Reading a nanobody interface one candidate at a time

The starting design is a nanobody modelled against an archaeal cyclophilin TM1367-like domain-containing protein, gripping it mainly through CDR2 and CDR3. All structures and binding outcomes here are computed, not measured.

Target: MSGIRIRTRNGEYRAELDGSDISNAIWLSLPFRTAINMMGGQIYFEMPIDHADPKEMVTKLNVGDIAYWPKVGALCFFYGPTPLSGDDRLPVSRYPVTKIGRMIDDCSSMEDAGDRQHITIEQAF

Starting design: QVQLVESGGGLVQAGGSLRLSCAASGIIFSSYSMAWYRQDPGKQRALVARILTTGFTVYDDSVKGRFTISRDNAKNTVHLQMNSLKPEDTAVYYCNAINIRLGAEYWGQGTQVTVSS

This is the structural model for those sequences.
């Protein structure tokens, strides 16, 4: 399991990656800085990696989940309900994603990260 | 209006090469991830290659080393260079454009590639 540090304009968040092929490829590509997209309780952005096809794909997630969206090569942070969420207010991805980790810290303040602002992701030890 | 127009398909003998092209109009091309998909009769479309807005490329394992995807943002085109073609590469090939921020996805009409043995 590999730790990462996530920094937005408004906060810093610790997370753990699950040691899958995708998460290891991500971890080895850090540090990484890019502009973000936001949609409801989801931050997402292109994260170029060379990866094997994931075996397990889901659309329903939990708050705090980190997932990879293989169709477009995007890394996703789910910090709250998304537009497709039902009565349970759990995040729902529009496309199938594979879970690769979780944020350890309370991530609710990610709603203030700012669409089109930058995120920095780095290895944590 | 958004259009993706494929060209370059056709009949080719095994071992040969083809270059597919897709011309895009009606989008801000540099903001779209572009891809080639293939469709076999009775099956869903399957990814062949994708080129991200950054230029990073992803290939299906069956085409690695034989196919090359590239984009020309100045001409609003994406290409698939198909080398060492095999009969199992026979399919309809579709151009695909996705903008993950807008949630927009577009498809071309497809171009037939037929590889004879």
């Amino acid at each position: 399991m590999s730790g990462i540090r996530i920094r937005t304009r408004n906060g810093e968040y610790r997370a753990e990656l699950d040691g899958s092929d995708i998460s290891n490829a991500i971890w080895l590509s850090l540090p990484f800085r890019t502009a973000i997209n936001m949609m409801g309780g989801q931050i997402y952005f292109e994260m170029p990696i060379d990866h094997a096809d994931p075996k397990e794909m889901v659309t329903k997630l939990n708050v705090g989940d980190i997932a990879y969206w293989p169709k477009v090569g995007a890394l996703c942070f789910f910090y709250g309900p998304t537009p497709l969420s039902g009565d349970d207010r759990l995040p729902v991805s529009r496309y199938p994603v594979t879970k690769i980790g979780r944020m350890i810290d309370d991530c609710s303040s990610m709603e203030d990260a700012g669409d089109r602002q930058h995120i920095t992701i780095e290895q944590a030890f | 209006q958004v259009q993706l127009v494929e060209s370059g398909g056709g009949l080719v003998q095994a071992g040969g090469s083809l270059r597919l092209s897709c011309a895009a109009s009606g989008i801000i091309f540099s903001s779209y991830s572009m891809a080639w998909y293939r469709q076999d009769p009775g099956k869903q479309r399957a990814l062949v290659a994708r080129i991200l807005t950054t230029g990073f490329t992803v290939y299906d394992d069956s085409v690695k080393g034989r196919f090359t995807i590239s984009r020309d943002n100045a001409k609003n085109t994406v290409h698939l260079q198909m080398n060492s073609l095999k009969p199992e590469d026979t399919a309809v090939y579709y151009c695909n454009a996705i903008n993950i921020r807008l949630g927009a996805e577009y498809w071309g009409q497809g171009t037939q590639v037929t590889v004879s043995s």

Numbering is sequential along each chain, without an antibody scheme. In CDR2, Arg50 hydrogen-bonds to the backbone of target Lys71, Thr53 hydrogen-bonds to target Glu46, and Leu52 and Phe56 rest around target Pro48. In CDR3, Ile98 and Ile100 lie against the hydrophobic surface around target Val72, while Arg101 and Glu105 form salt bridges with target Asp115 and Lys71, respectively. Each candidate carries substitutions in the binder and is compared with the template, the best design so far.

What is the expected outcome of arginine 50 to phenylalanine, isoleucine 98 to serine and glutamate 105 to tryptophan? Binding is likely impaired, and the template stays. The candidate has no reliable pose, so its contacts are unknown. All three original residues touch target Lys71, through a hydrogen bond, packing and a salt bridge, but no substitution can be blamed individually.

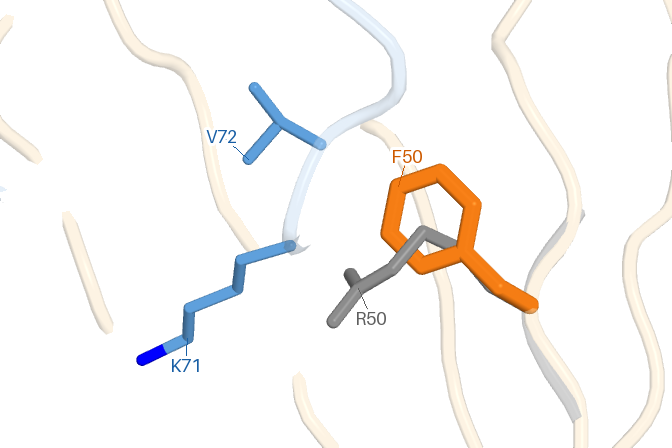
Arginine 50 to phenylalanine, overlaid on the earlier pose near target Lys71 and Val72, with the old side chain gray, the new orange and target residues blue. Only one of the repeated predictions is pictured each time, with dashes for its possible hydrogen bonds; the discussion ignores those that don't recur across predictions.

Does leucine 52 to lysine make a stronger binder? No, it is predicted to be weaker and is dropped. Leu52 rests against target Glu46 and Pro48. Lysine might seem a natural partner for the glutamate, but no dependable pose emerges, suggesting that this spot prefers nonpolar packing to a charge.

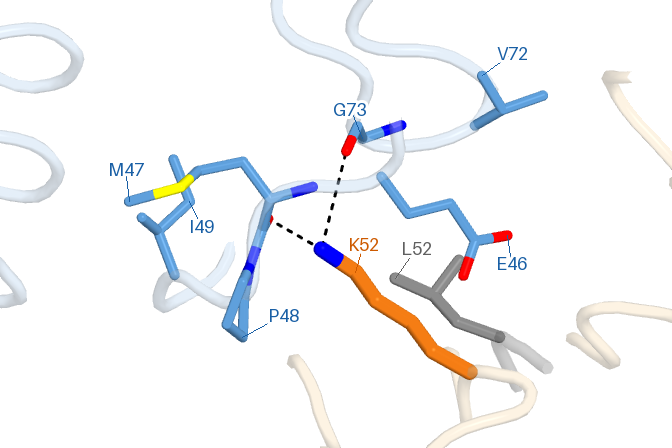
Leucine 52 to lysine, near target Glu46 and Pro48.

Is isoleucine 98 to phenylalanine with isoleucine 100 to leucine beneficial, detrimental or neutral? Beneficial, by prediction, and this becomes the template. Phe98 keeps target Val72 and trades Lys71 for Trp69. Leu100 retains target Tyr44, Phe45 and Trp69 and adds Glu46 and Ala74, giving up Val72 and a backbone hydrogen bond to Tyr44. Binder Arg50 also now touches target Val72. Together the pair probably fits this aromatic patch better.

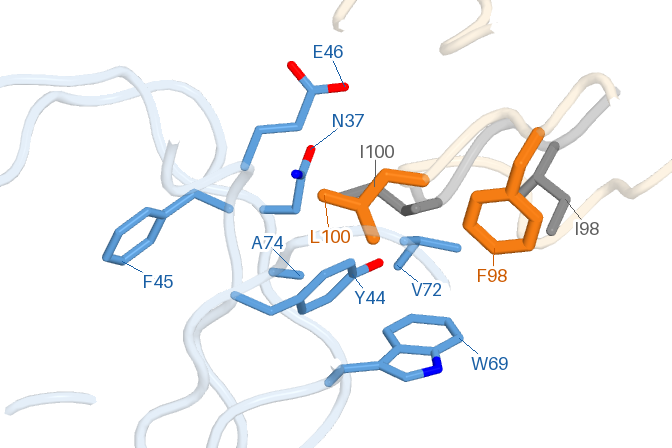
Isoleucine 98 to phenylalanine and isoleucine 100 to leucine, among target Tyr44, Phe45, Trp69 and Val72.

Which way does affinity move with glutamate 105 to aspartate? Predicted affinity stays about level, so Glu105 remains. The shorter acid still forms the salt bridge with target Lys71, which apparently accepts either length.

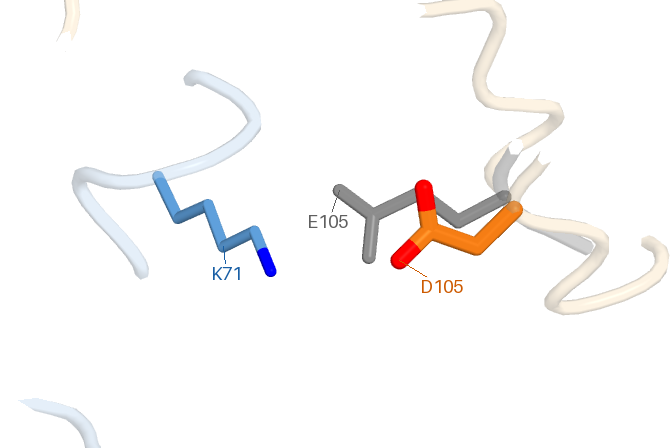
Glutamate 105 to aspartate, beside target Lys71.

Do threonine 54 to tyrosine, phenylalanine 56 to arginine and glutamate 105 to methionine improve complementarity? No, predicted binding worsens sharply, and all are discarded. The candidate cannot be placed with confidence. It adds bulk where Thr54 only grazes target Glu46, puts a charge where Phe56 covers target Pro48 and Ile49, and removes the acid paired with target Lys71. Any of these could contribute.

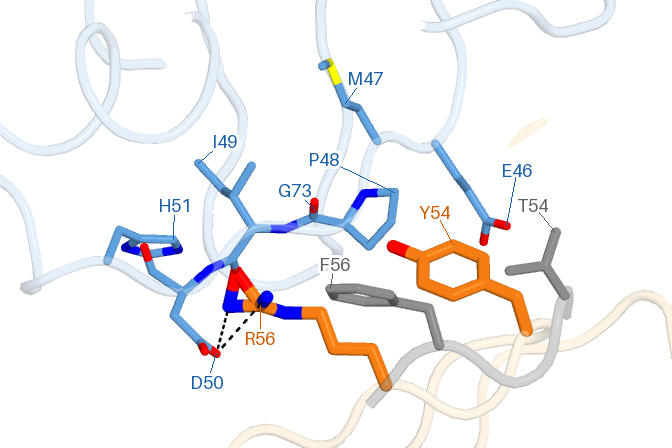
Phenylalanine 56 to arginine and threonine 54 to tyrosine, near target Glu46, Pro48 and Ile49.

How is phenylalanine 98 to tyrosine expected to compare with the template? It is likely comparable, and Phe98 is kept. Tyrosine holds target Trp69 and Val72 and also reaches Tyr95, while binder Leu100 picks up target Val72. The extra contacts bring no evident gain; the shared ring seems to do the work.

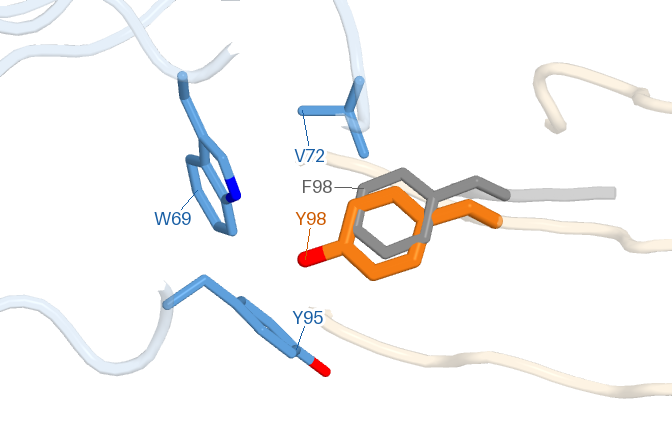
Phenylalanine 98 to tyrosine, with target Trp69, Val72 and Tyr95.

Do threonine 53 to arginine and leucine 100 to isoleucine strengthen binding? No, the prediction is weaker, with an uncertain pose, and the template holds. Arginine replaces the small residue that hydrogen-bonds to target Glu46, and isoleucine shifts the branch point of the side chain lying against target Tyr44 and Trp69. Their effects cannot be separated.

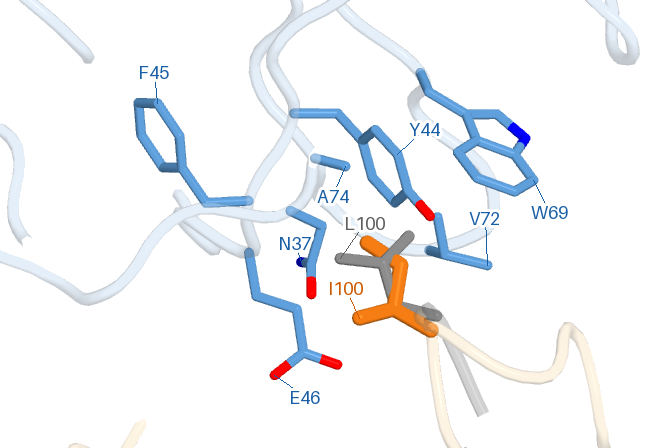
Leucine 100 to isoleucine, near target Tyr44, Phe45 and Trp69.

Would you call leucine 52 to phenylalanine beneficial, detrimental or neutral? Strongly beneficial in the model, and it enters the template. The ring keeps leucine's contacts with target Glu46 and Pro48 and extends to Val72 and Gly73. A broad, flat side chain probably fills space that leucine leaves open between these two stretches of the target.

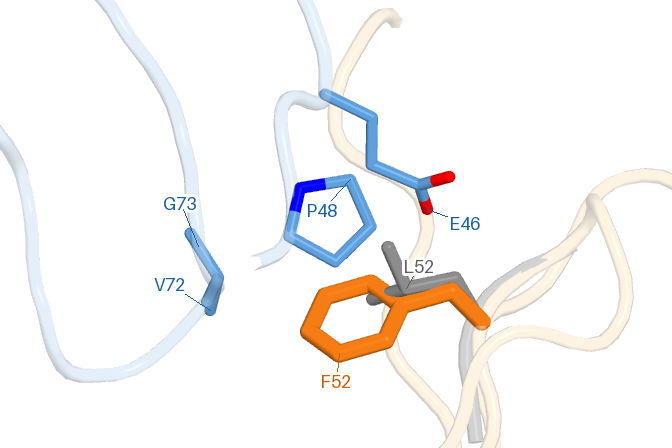
Leucine 52 to phenylalanine, with target Glu46, Pro48, Val72 and Gly73.

Where does affinity go with arginine 50 to phenylalanine, valine 58 to threonine and glycine 103 to leucine? Upward, as computed, and all three are carried forward. Gly103 hardly meets target Tyr95, whereas Leu103 nestles against Met39, Trp69 and Tyr95. Phe50 gives up the hydrogen bond to target Lys71 and sits on Val72, which binder Phe52 no longer touches. Thr58 only brushes target Ile49 and Asp50, and binder Arg101 gains a hydrogen bond to the backbone of target Ile36. Added hydrophobic burial is a plausible cause, though the credit belongs to the group. Phe50, also present in the first candidate, is evidently acceptable in this company.

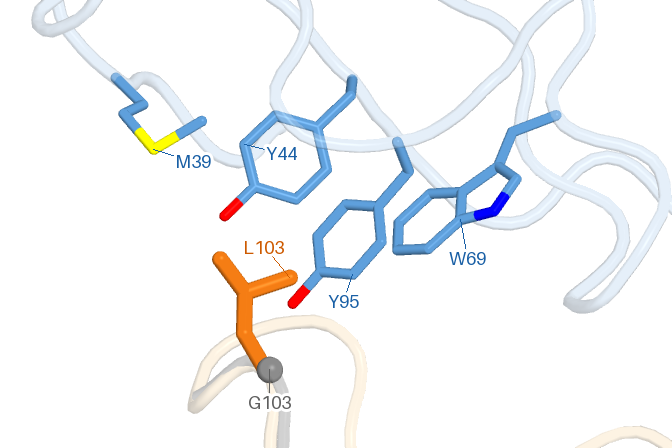
Glycine 103 to leucine, with target Met39, Trp69 and Tyr95.

Is the fit improved by phenylalanine 52 to tyrosine with phenylalanine 56 to isoleucine? No, modelled binding worsens, and both phenylalanines stay. Tyr52 keeps the ring's contacts, adds target Met47 and hydrogen-bonds to target Tyr68. Ile56, however, holds target Pro48 but loses Ile49, and binder Leu103 loses target Tyr95. The lost packing may outweigh the new bond, or burying the hydroxyl may itself be costly.

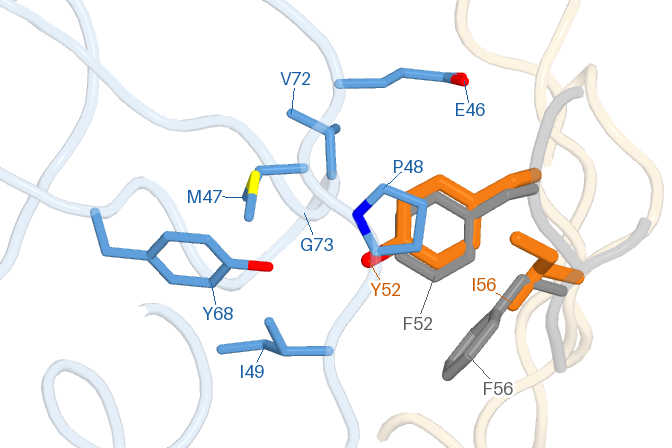
Phenylalanine 52 to tyrosine and phenylalanine 56 to isoleucine, near target Pro48, Ile49 and Tyr68.

What should we expect from threonine 54 to tyrosine with arginine 101 to serine? Binding is likely severely impaired, with no trustworthy pose, and neither is kept. Arg101 hydrogen-bonds to target Ile36 and Asn37, pairs with Asp115, and lies against Arg116 despite their like charges. Serine is too short and uncharged to reproduce that network. Yet Tyr54 also appears in an earlier sharp decline, so its bulk may share the blame.

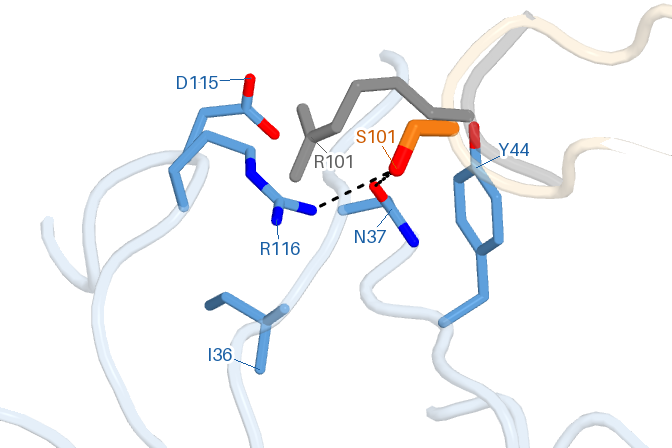
Arginine 101 to serine, near target Ile36, Asn37, Asp115 and Arg116.

Is the candidate with threonine 53 to isoleucine a stronger binder? No, it is computed to be weaker, so Thr53 stays. In the template, Thr53 hydrogen-bonds to target Glu46 through both side chain and backbone. Isoleucine still touches the glutamate but makes neither bond, and a salt bridge between binder Lys64 and target Asp50 also disappears. The hydroxyl probably matters, since both residues offer a branched shape.

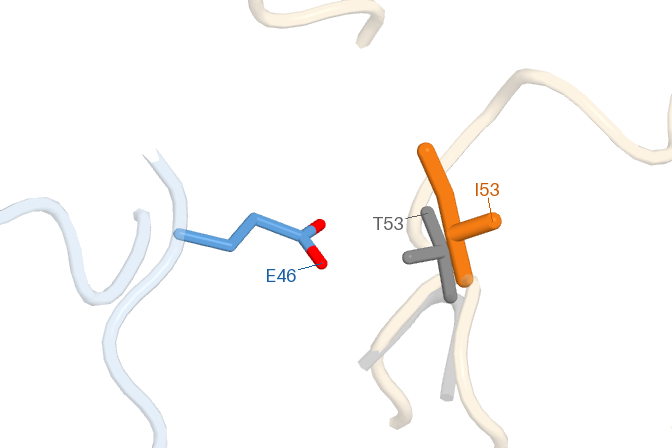
Threonine 53 to isoleucine, beside target Glu46.

Does leucine 100 to serine count as beneficial, detrimental or neutral? It is predicted to be highly detrimental and is set aside. Leu100 fills the space among target Tyr44, Phe45, Glu46, Trp69 and Ala74. With serine no convincing pose is found, probably because a small polar residue leaves this largely hydrophobic hollow unfilled.

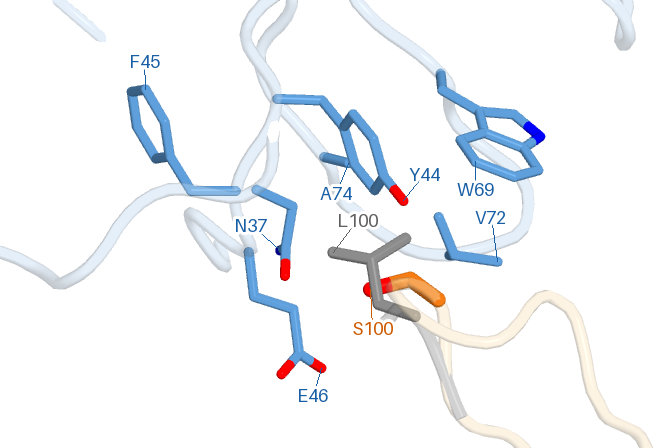
Leucine 100 to serine, near target Tyr44, Phe45, Trp69 and Ala74.

In which direction do phenylalanine 52 to histidine and leucine 100 to isoleucine take affinity? Steeply downward, by prediction, leaving the template unchanged and the candidate's pose unresolved. Histidine offers a smaller, more polar ring where Phe52 meets target Glu46, Pro48 and Gly73. Isoleucine may fit less well beside target Trp69, although the starting design accommodates it. Either or both could be responsible.

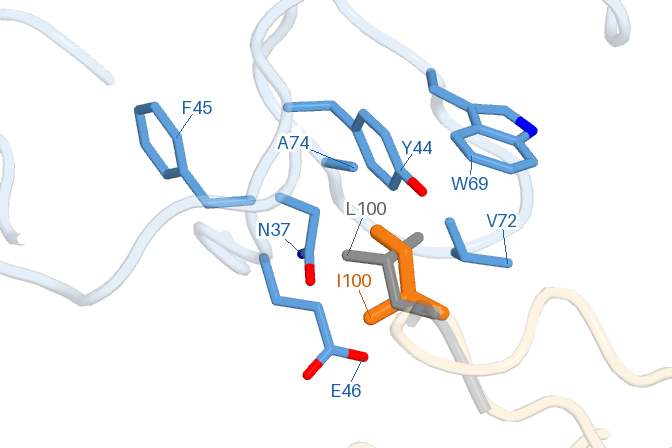
Leucine 100 to isoleucine, among target Tyr44, Trp69 and Ala74.

Does threonine 54 to serine improve complementarity? No, expected binding is essentially unchanged, and Thr54 remains. Both residues merely skim target Glu46 and Pro48, so the missing methyl group presumably has little to contribute.

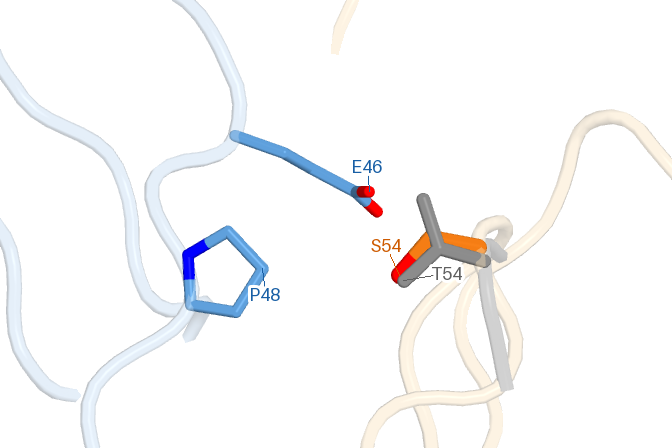
Threonine 54 to serine, near target Glu46 and Pro48.

What outcome is expected for phenylalanine 50 to arginine, phenylalanine 52 to leucine and glutamate 105 to glutamine? Binding is likely much impaired, and the template stands. Arg50 keeps target Val72 and hydrogen-bonds to the backbone of Pro70, but Leu52 loses target Gly73, and Gln105 reduces the salt bridge with target Lys71 to a hydrogen bond. Binder Ser33 gains a hydrogen bond to target Glu46, while binder Thr53 loses its backbone bond and packing there, and Leu103 loses target Tyr95. The earlier advantage of Phe52 over leucine suggests that this reversal explains part of the decline.

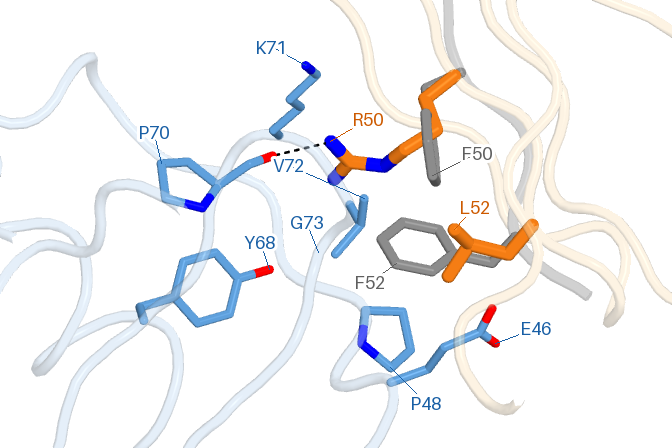
Phenylalanine 52 to leucine and phenylalanine 50 to arginine, near target Pro48, Pro70, Val72 and Gly73.

The best design overall carries Phe50, Phe52, Thr58, Phe98, Leu100 and Leu103. It has a confidently modelled interface and is predicted to bind far better than the start.

Final design: QVQLVESGGGLVQAGGSLRLSCAASGIIFSSYSMAWYRQDPGKQRALVAFIFTTGFTTYDDSVKGRFTISRDNAKNTVHLQMNSLKPEDTAVYYCNAFNLRLLAEYWGQGTQVTVSS

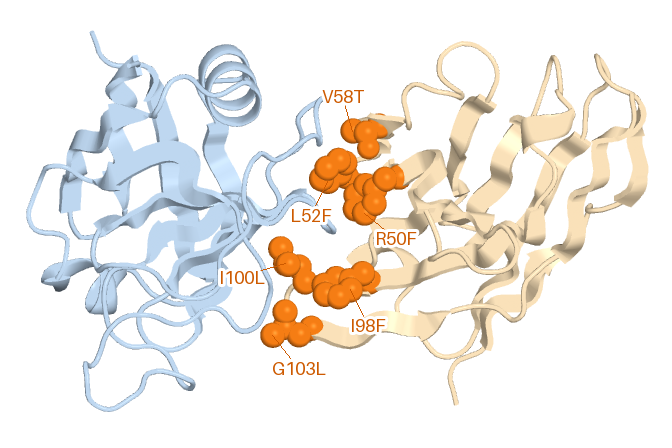
The whole final complex, with the target pale blue, the binder pale orange and side chains that differ from the start as orange spheres.

For this target, the predictions favor hydrophobic packing supported by a few polar anchors. The clearest preferences, each tested alone, are phenylalanine at binder position 52 against target Pro48 and Gly73, threonine at 53 for target Glu46, and leucine at 100 among target Tyr44, Phe45 and Trp69. Position 98 takes either phenylalanine or tyrosine beside target Trp69, and 105 takes either acid opposite target Lys71. Evidence from grouped substitutions also supports binder Phe50 on target Val72, Phe56 on target Pro48 and Ile49, Arg101 at target Asn37 and Asp115, and Leu103 beside target Met39 and Tyr95.

The predictions argue against lysine at binder position 52, losing the hydroxyl at 53, a small polar residue at 100 and, less certainly, bulk at 54 or an uncharged residue at 105. They do not reliably reward new hydrogen bonds that come at the expense of packing.